The target is a transthyretin-like family protein from Strongyloidea.

Target sequence: MRPVVTVLLTISTAFTCDLTAKLLSESNEPVWAQFLFHNGTESPVYEFKSKDSNHTVNIMGSPCNMKPTVLKSYKEKPGRDSKPLGESSAFIEGVGMLDYQIYANSPPRMGMRLGVSCGFGDCGARG

Starting minibinder sequence: QYRGLSAKELVDYYRENMKMALAPFRRRGIKRFRLIGVHDDPDDPGKPPIVEYLDYDVEEFSFDAVQAKHGFTRIDVEPLPNN

Predicted starting complex, target first:
């Protein structure tokens, strides 16, 4: 008689991470930003031509919080050797949205989060 | 103020962004969610806030109706099982 290990079908209680990142420029001058996602891939480079320019970016994974999600910003259109102006790095997870502000002369900043947990890093505010 | 936003600015933020925050729920077939409503006391920031949990259907949720009734200072959301 085989011992029945009832494998608890632990449906991972975490949903697949499915985040909408809203990137908003606070800069009157052109700025650029690019993600390095938790899975090591890079997003396209996003251009923000003026203040209130925005981009919406989906972030997905199972899970997203094993490596940081990094947003880098640039004062000029980045090439292969460009040095970022700064970065926001954080371990994030959940189903919902978060925002980032992009600045002309300082690192990007994670703003508010809805449905998104941030365990460590440059976390914004819940809710 | 919260994150440098006035109460009006926070309400405007939630009004403008709630649709986007709930879109992943729809995308994943999540029909119900929990609103986590927080009442901060601006006169006593050291006091623990009052937190309410209110459950809604994603498709029937009206932010303006809920906020008019409850007057939360901050909110968050989380998915619920469909049953």
């Amino acid at each position: 008689m085989r011992p029945v290990v009832t494998v608890l079908l632990t449906i991972s209680t975490a949903f697949t991470c499915d985040l909408t990142a809203k990137l908003l420029s606070e800069s009157n001058e052109p700025v650029w930003a690019q993600f390095l996602f938790h899975n090591g891939t890079e997003s396209p480079v996003y251009e923000f031509k003026s203040k209130d320019s925005n981009h919406t970016v989906n972030i997905m994974g199972s899970p997203c919080n094993m490596k940081p999600t990094v947003l880098k910003s640039y004062k000029e259109k980045p090439g292969r050797d460009s040095k970022p102006l700064g970065e926001s790095s954080a371990f994030i997870e959940g189903v919902g949205m978060l925002d980032y502000q992009i600045y002309a002369n300082s690192p990007p900043r994670m703003g508010m989060r809805l449905g998104v947990s941030c365990g460590f890093g440059d976390c914004g505010a819940r809710g | 103020q919260y994150r440098g936003l006035s109460a009006k600015e926070l309400v405007d933020y939630y009004r403008e962004n709630m649709k986007m925050a709930l879109a992943p729920f729809r995308r994943r077939g999540i029909k119900r969610f929990r609103l986590i409503g927080v009442h901060d006391d601006p006169d006593d920031p050291g006091k623990p806030p009052i937190v309410e949990y209110l459950d809604y259907d994603v498709e029937e949720f009206s932010f303006d109706a809920v906020q008019a009734k409850h007057g939360f200072t901050r909110i968050d959301v989380e998915p619920l099982p469909n049953n």

Nothing here is measured in the lab: every structure and every effect comes from a computational prediction.

## Mutant 1: Asp76→Ile

Asp76→Ile is predicted to bind far worse than the starting design, which is the first template. In the binder's third strand, Asp76 hydrogen-bonds to the backbone of target Gly115, forms a salt bridge with Arg126 and lies against Gly127. Isoleucine's side chain can make neither polar interaction, which may be why the mutant cannot be placed reliably on the target.

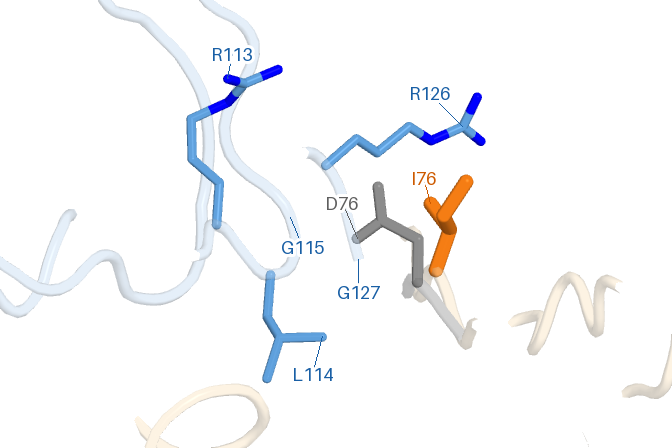
Asp76→Ile overlaid on the template's pose near target Gly115, Arg126 and Gly127, with the old side chain gray, the new one orange and target residues blue. These views use one predicted model apiece and draw its polar contacts as dashes; some don't hold up in repeat predictions, and the text doesn't count them.

## Mutant 2: Tyr2→Asp

With Tyr2→Asp, predicted affinity decreases. Tyr2, in the binder's N-terminal loop, rests on target Ala125 and hydrogen-bonds to the backbone of Arg126. The shorter, charged aspartate finds no lasting partner, and binder Asp76 also loses its salt bridge to Arg126. The tyrosine may help hold this end of the interface together.

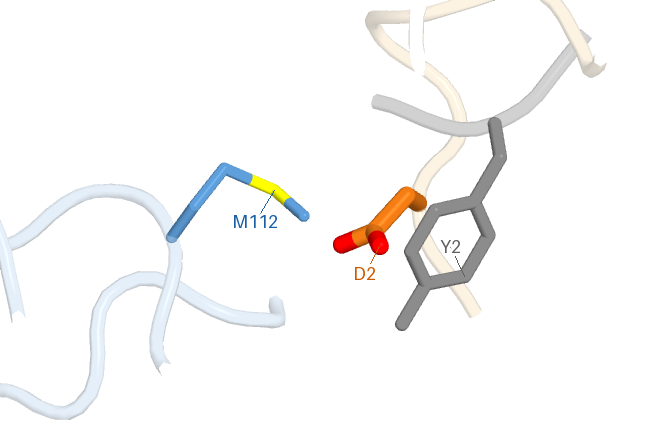
Tyr2→Asp near target Met112, with the old binder overlaid on the new pose.

## Mutant 3: Asp76→Phe

Asp76→Phe is predicted to be strongly deleterious. No dependable binding mode emerges once the aspartate's links to target Gly115 and Arg126 are removed. An aromatic ring offers more surface than isoleucine, but nonpolar bulk apparently cannot replace the carboxylate.

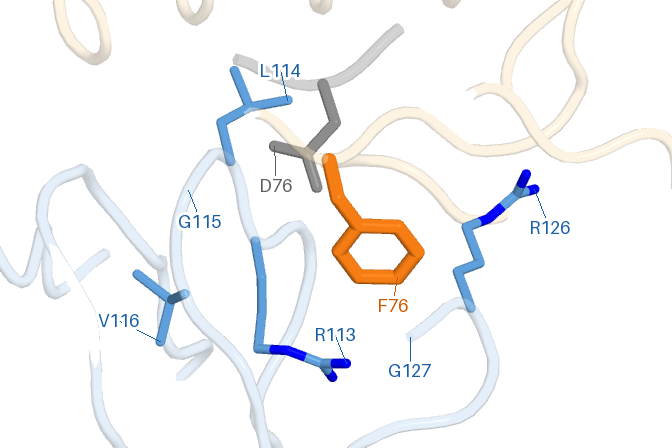
Asp76→Phe beside target Leu114, Gly115, Arg126 and Gly127.

## Mutant 4: Arg28→Pro

Predicted affinity decreases sharply with Arg28→Pro. From the binder's first helix, Arg28 forms a salt bridge with target Asp18, hydrogen-bonds to Thr16 and lies against Val95. The mutant's placement is too uncertain to interpret. Proline removes the charge and reach of arginine and can also distort a helix, so either effect could be responsible.

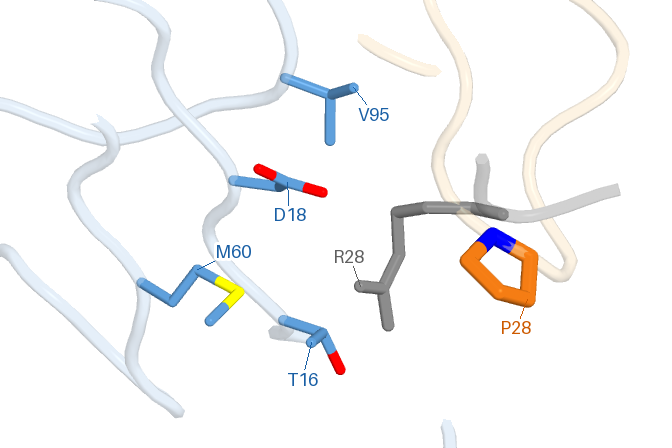
Arg28→Pro with target Thr16, Asp18, Met60 and Val95.

## Mutant 5: Asp76→Ser

The Asp76→Ser mutant is predicted to bind much worse, again without a trustworthy position on the target. Serine is small and polar, so excess bulk or hydrophobicity cannot be the whole explanation at this site. All three replacements lack the carboxylate, suggesting that its charge or its hydrogen-bonding geometry toward target Gly115 matters.

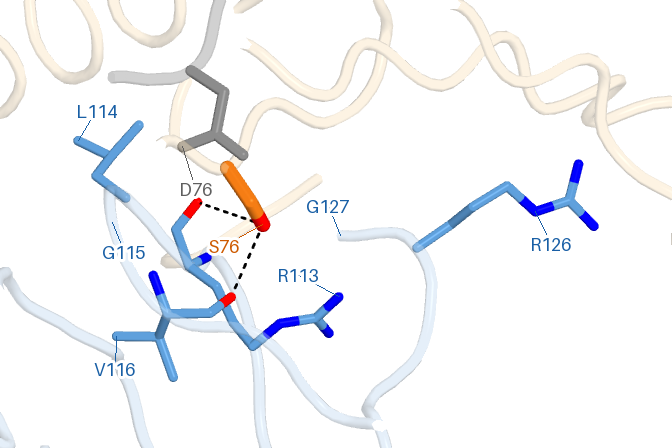
Asp76→Ser alongside target Gly115, Val116, Arg126 and Gly127.

## Mutant 6: Val77→Ile

Val77→Ile is predicted to be beneficial, and this mutant becomes the template. Both side chains sit against target Leu114 from the binder's third strand. Isoleucine keeps the β-branching that suits a strand and adds a carbon, plausibly fitting the leucine more closely. The gain comes even though binder Tyr2 loses contact with target Ala125, and binder Asp76 with Gly127.

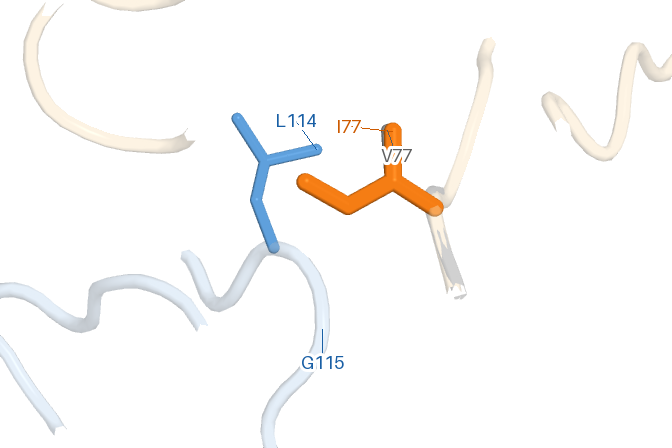
Val77→Ile next to target Leu114 and Gly115.

## Mutant 7: Phe25→Met and Asp40→Glu

Together, Phe25→Met and Asp40→Glu increase predicted affinity, and both are carried forward. Met25, in the first helix, keeps the contact that phenylalanine made with target Val95. Loop position 40 has no persistent target contact with either acid.

The binder also shifts on the target. Its Tyr2 now meets Met112, its Arg3 pairs with Glu26, and its Tyr14 hydrogen-bonds to the Gly127 backbone. Meanwhile, binder Leu10 leaves Met112 and Tyr14 leaves Leu114. A flexible methionine might permit this reseating, but neither substitution is tested alone, so the credit belongs to the pair.

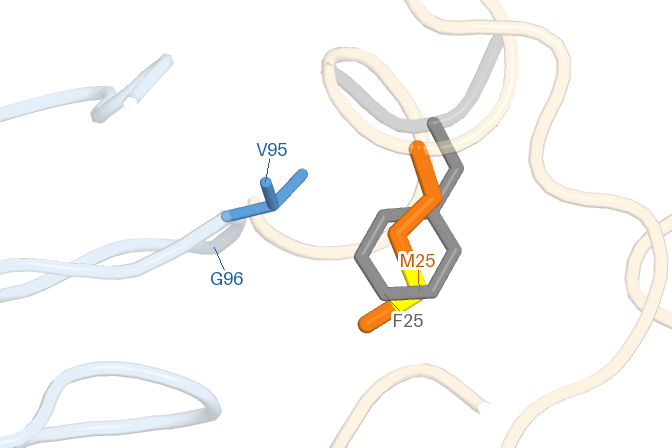
Phe25→Met near target Val95 and Gly96.

## Mutant 8: Arg3→Gln

Arg3→Gln is predicted to be neutral, so the template keeps arginine. In the N-terminal loop, Arg3 forms a salt bridge with target Glu26 and touches Leu24 and Gln101. Glutamine maintains none of this, and binder Asp76 loses contact with Gly127. A salt bridge from a potentially mobile terminus may contribute little.

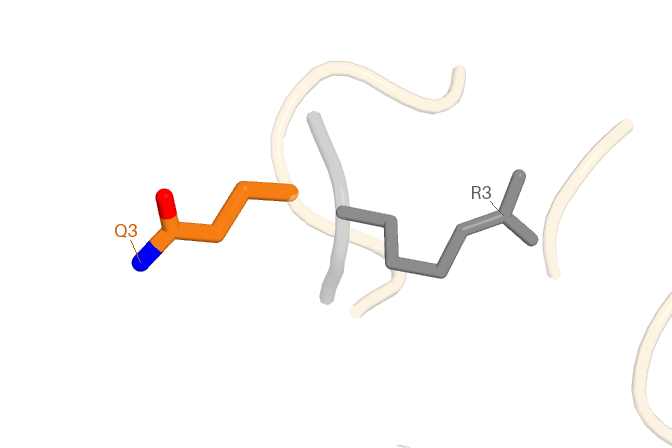
Arg3→Gln, with the old binder overlaid on the new pose and no target residue near enough to draw.

## Mutant 9: Arg27→Leu

Arg27→Leu causes a large decrease in predicted affinity. Arg27 reaches from the first helix to form a salt bridge with target Asp18, whereas leucine makes no sustained contact. Binder Asn17 also parts from target Met112. Leucine suits a helix well, so the missing charge pair is the likelier cause. Unlike the Arg3 salt bridge, this one appears important.

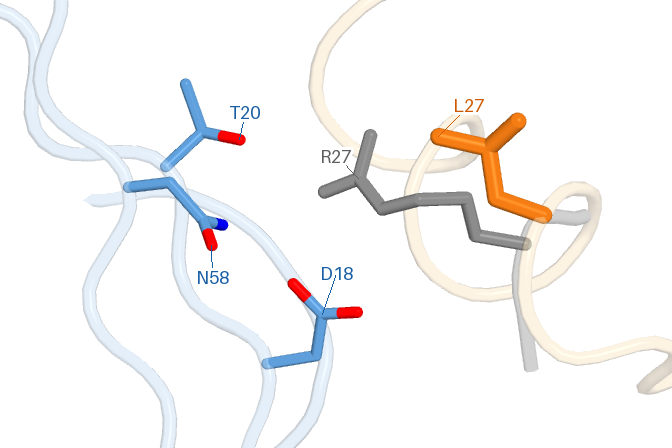
Arg27→Leu with target Asp18, Thr20 and Asn58.

## Mutant 10: Tyr14→Arg and Glu16→Trp

Combining Tyr14→Arg with Glu16→Trp, both in the first helix, leaves predicted affinity about the same, and neither is kept. Arg14 retains the hydrogen bond to the target's Gly127 backbone but loses the tyrosine's packing against Met112 and Gly127. Trp16 only grazes target Lys22, as glutamate did.

Elsewhere, binder Ile75 gains contact with Leu114 and a backbone hydrogen bond with Gly127, while binder Asn17 loses its hydrogen bond to Lys22. Gains and losses may cancel, and the separate effects of the substitutions remain unknown.

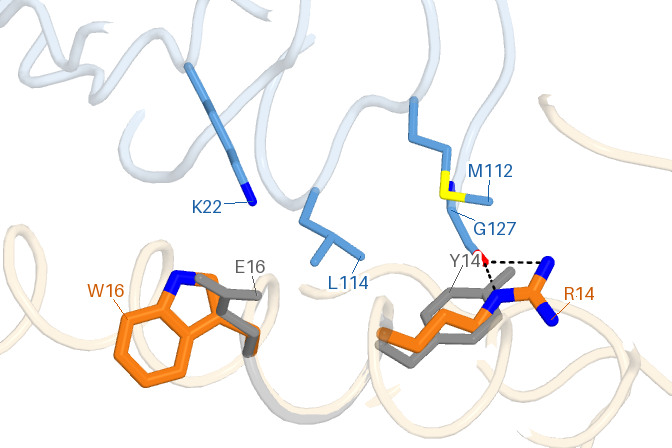
Tyr14→Arg and Glu16→Trp among target Lys22, Met112, Leu114 and Gly127.

## Mutant 11: Arg27→Met

Arg27→Met is predicted to bind worse. Methionine is long and flexible, but it is uncharged and does not engage target Asp18. Other contacts rearrange: binder Leu10 and Tyr14 regain Met112 and Leu114 respectively, while binder Arg3 leaves Glu26 and approaches the like-charged Arg109. The decrease is smaller than with leucine, though it again points to the lost salt bridge at position 27.

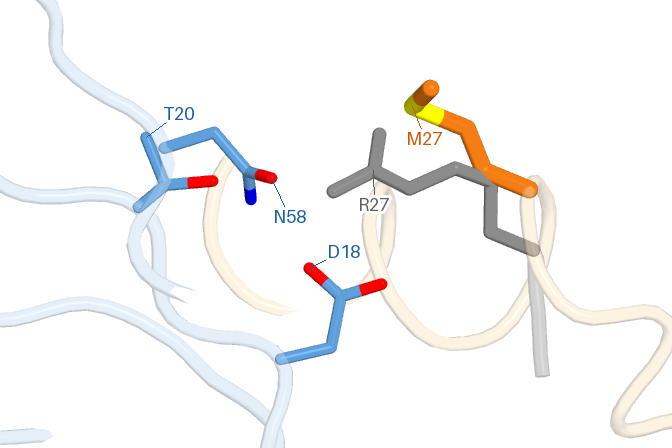
Arg27→Met near target Asp18, Thr20 and Asn58.

## Mutant 12: Ala21→Thr

The Ala21→Thr substitution is predicted to be deleterious. Ala21 sits in the first helix against target Gly96, Met97 and Leu114, and threonine keeps Gly96 and Leu114 but loses Met97. Binder Met25 also separates from Val95, and Ile77 from Leu114, although Tyr14 gains contact with that leucine. A larger, branched, polar side chain probably keeps the helix from settling closely onto this nonpolar patch.

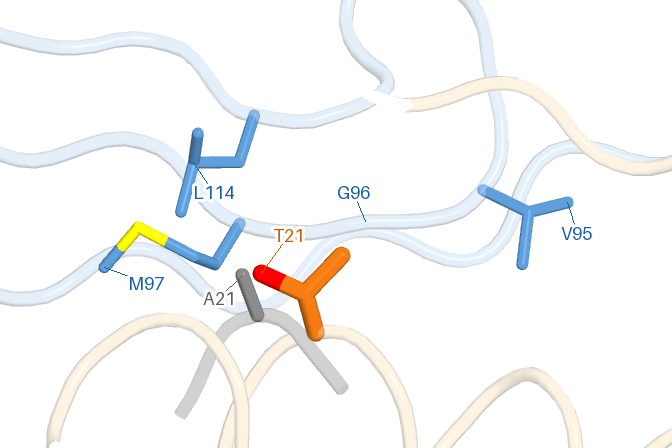
Ala21→Thr against target Val95, Gly96, Met97 and Leu114.

## Mutant 13: Arg27→Val

With Arg27→Val, the binder is predicted to bind far worse. The salt bridge to target Asp18 disappears with nothing in its place, and binder Asn17 again loses Met112. Valine is short, uncharged and poorly suited to helices. Since leucine is also very costly, helix preference alone is unlikely to explain the result.

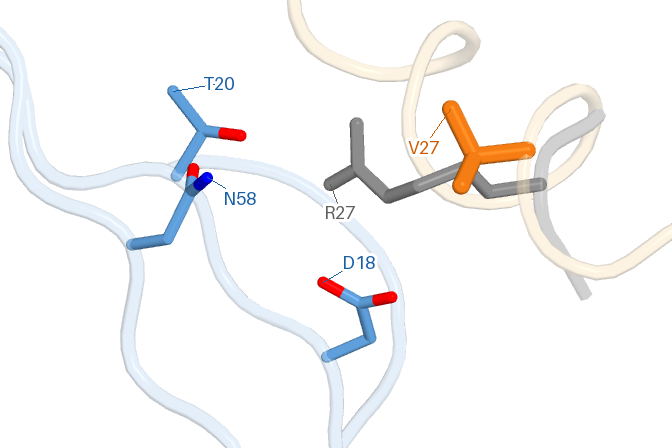
Arg27→Val beside target Asp18, Thr20 and Asn58.

## Mutant 14: Arg27→Tyr

Predicted affinity decreases with Arg27→Tyr. Tyrosine just brushes target Asp18 and cannot reproduce the salt bridge. Like methionine, it costs less than leucine or valine, perhaps because longer side chains preserve some of arginine's reach. Every one of these uncharged replacements falls short of arginine.

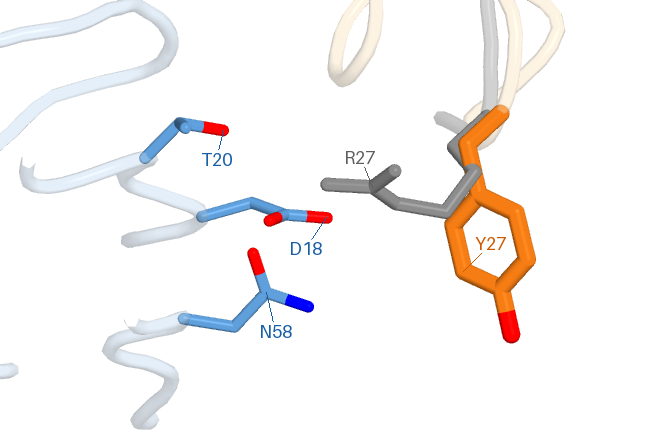
Arg27→Tyr with target Asp18, Thr20 and Asn58.

## Mutant 15: Tyr2→Ala and Pro24→Asn

Tyr2→Ala together with Pro24→Asn is predicted to be strongly deleterious. In the current template, Tyr2 hydrogen-bonds to target Asp99, Gln101 and the Met112 backbone, and lies against Gly111 and Met112. Alanine loses all of this. In the first helix, Asn24 gives up proline's contact with Gly96 but adds hydrogen bonds to Thr20 and the Asp18 backbone, and binder Ala21 loses Met97.

The new hydrogen bonds do not rescue the mutant. Losing tyrosine is a plausible cause, consistent with Tyr2→Asp, but Asn24 may share the responsibility.

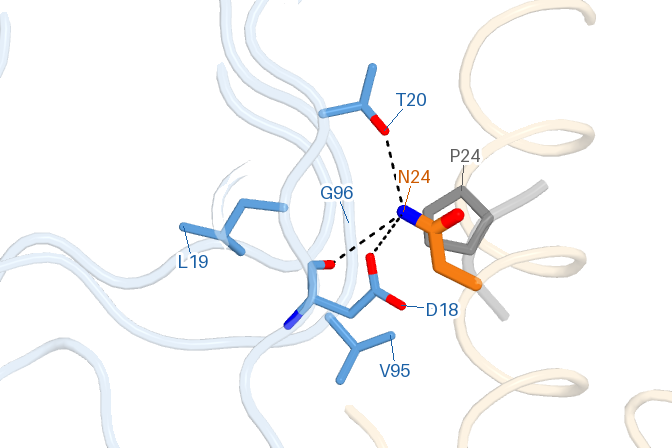
Pro24→Asn near target Asp18, Thr20, Val95 and Gly96.

## Mutant 16: Asp44→Asn

The Asp44→Asn mutant is predicted to bind better and becomes the template. This removes a negative charge from a binder loop that has no regular contact with the target before or after. Binder Tyr14 trades its interactions with Gly127 for packing against Leu114, Asp76 loses Gly127, and binder Arg74 comes near the like-charged target Arg126. These changes do not clearly explain the gain.

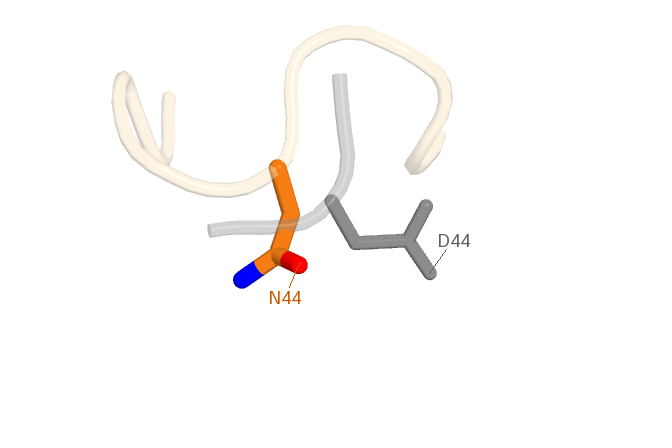
Asp44→Asn, with no target residue close enough to be shown.

## Mutant 17: Met18→Leu and Asp76→Ile

Pairing Met18→Leu with Asp76→Ile greatly decreases predicted affinity. In the template, Met18 of the first helix makes only glancing contact with target Leu114, and Asp76 hydrogen-bonds to the Gly115 backbone. The mutant has no reliable bound arrangement. Asp76→Ile was already very damaging alone, so it is the likely cause, and Leu18 cannot be judged. Asp76 no longer pairs with Arg126 in this template, which suggests that its hydrogen bond matters in its own right.

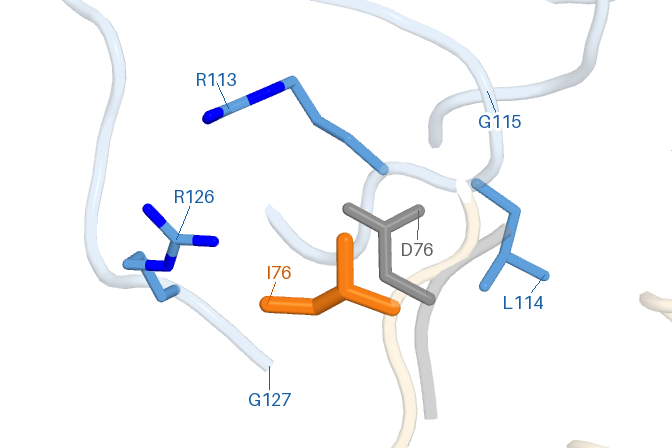
Asp76→Ile near target Leu114, Gly115, Arg126 and Gly127.

## The final design

The best design is mutant 16, which carries Phe25→Met, Asp40→Glu, Asp44→Asn and Val77→Ile. It is predicted to bind far better than the starting design, and its interface is modelled with confidence.

Final sequence: QYRGLSAKELVDYYRENMKMALAPMRRRGIKRFRLIGVHEDPDNPGKPPIVEYLDYDVEEFSFDAVQAKHGFTRIDIEPLPNN

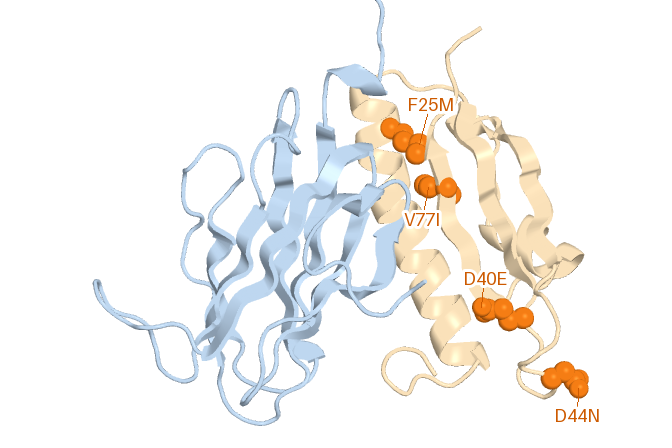
The final complex, with the target pale blue, the binder pale orange and the side chains that differ from the start as orange spheres.

## What this target wants

The predictions favor a helix laid across the target's nonpolar Val95, Met97, Met112 and Leu114, with polar anchors around it. The best-supported anchors are binder Asp76, whose carboxylate meets the Gly115 backbone, and Arg27, whose positive charge meets Asp18. Arg28 also faces Asp18, though it is tested only against proline. Tyrosine is favored at binder position 2, where it combines ring packing with hydrogen bonds to target Asp99 and Gln101.

Over the nonpolar patch, the predictions favor a small alanine at binder position 21 and isoleucine over valine at 77. Methionine at 25 is supported only together with Glu40, and Asn44 helps for unclear reasons. Binder Tyr13, Asn17 and Met20 also line the interface but are untested, while Arg3 appears replaceable.

The changes to avoid are removing the carboxylate at 76, putting uncharged residues at 27, proline at 28 or threonine at 21, and shortening the side chain at 2.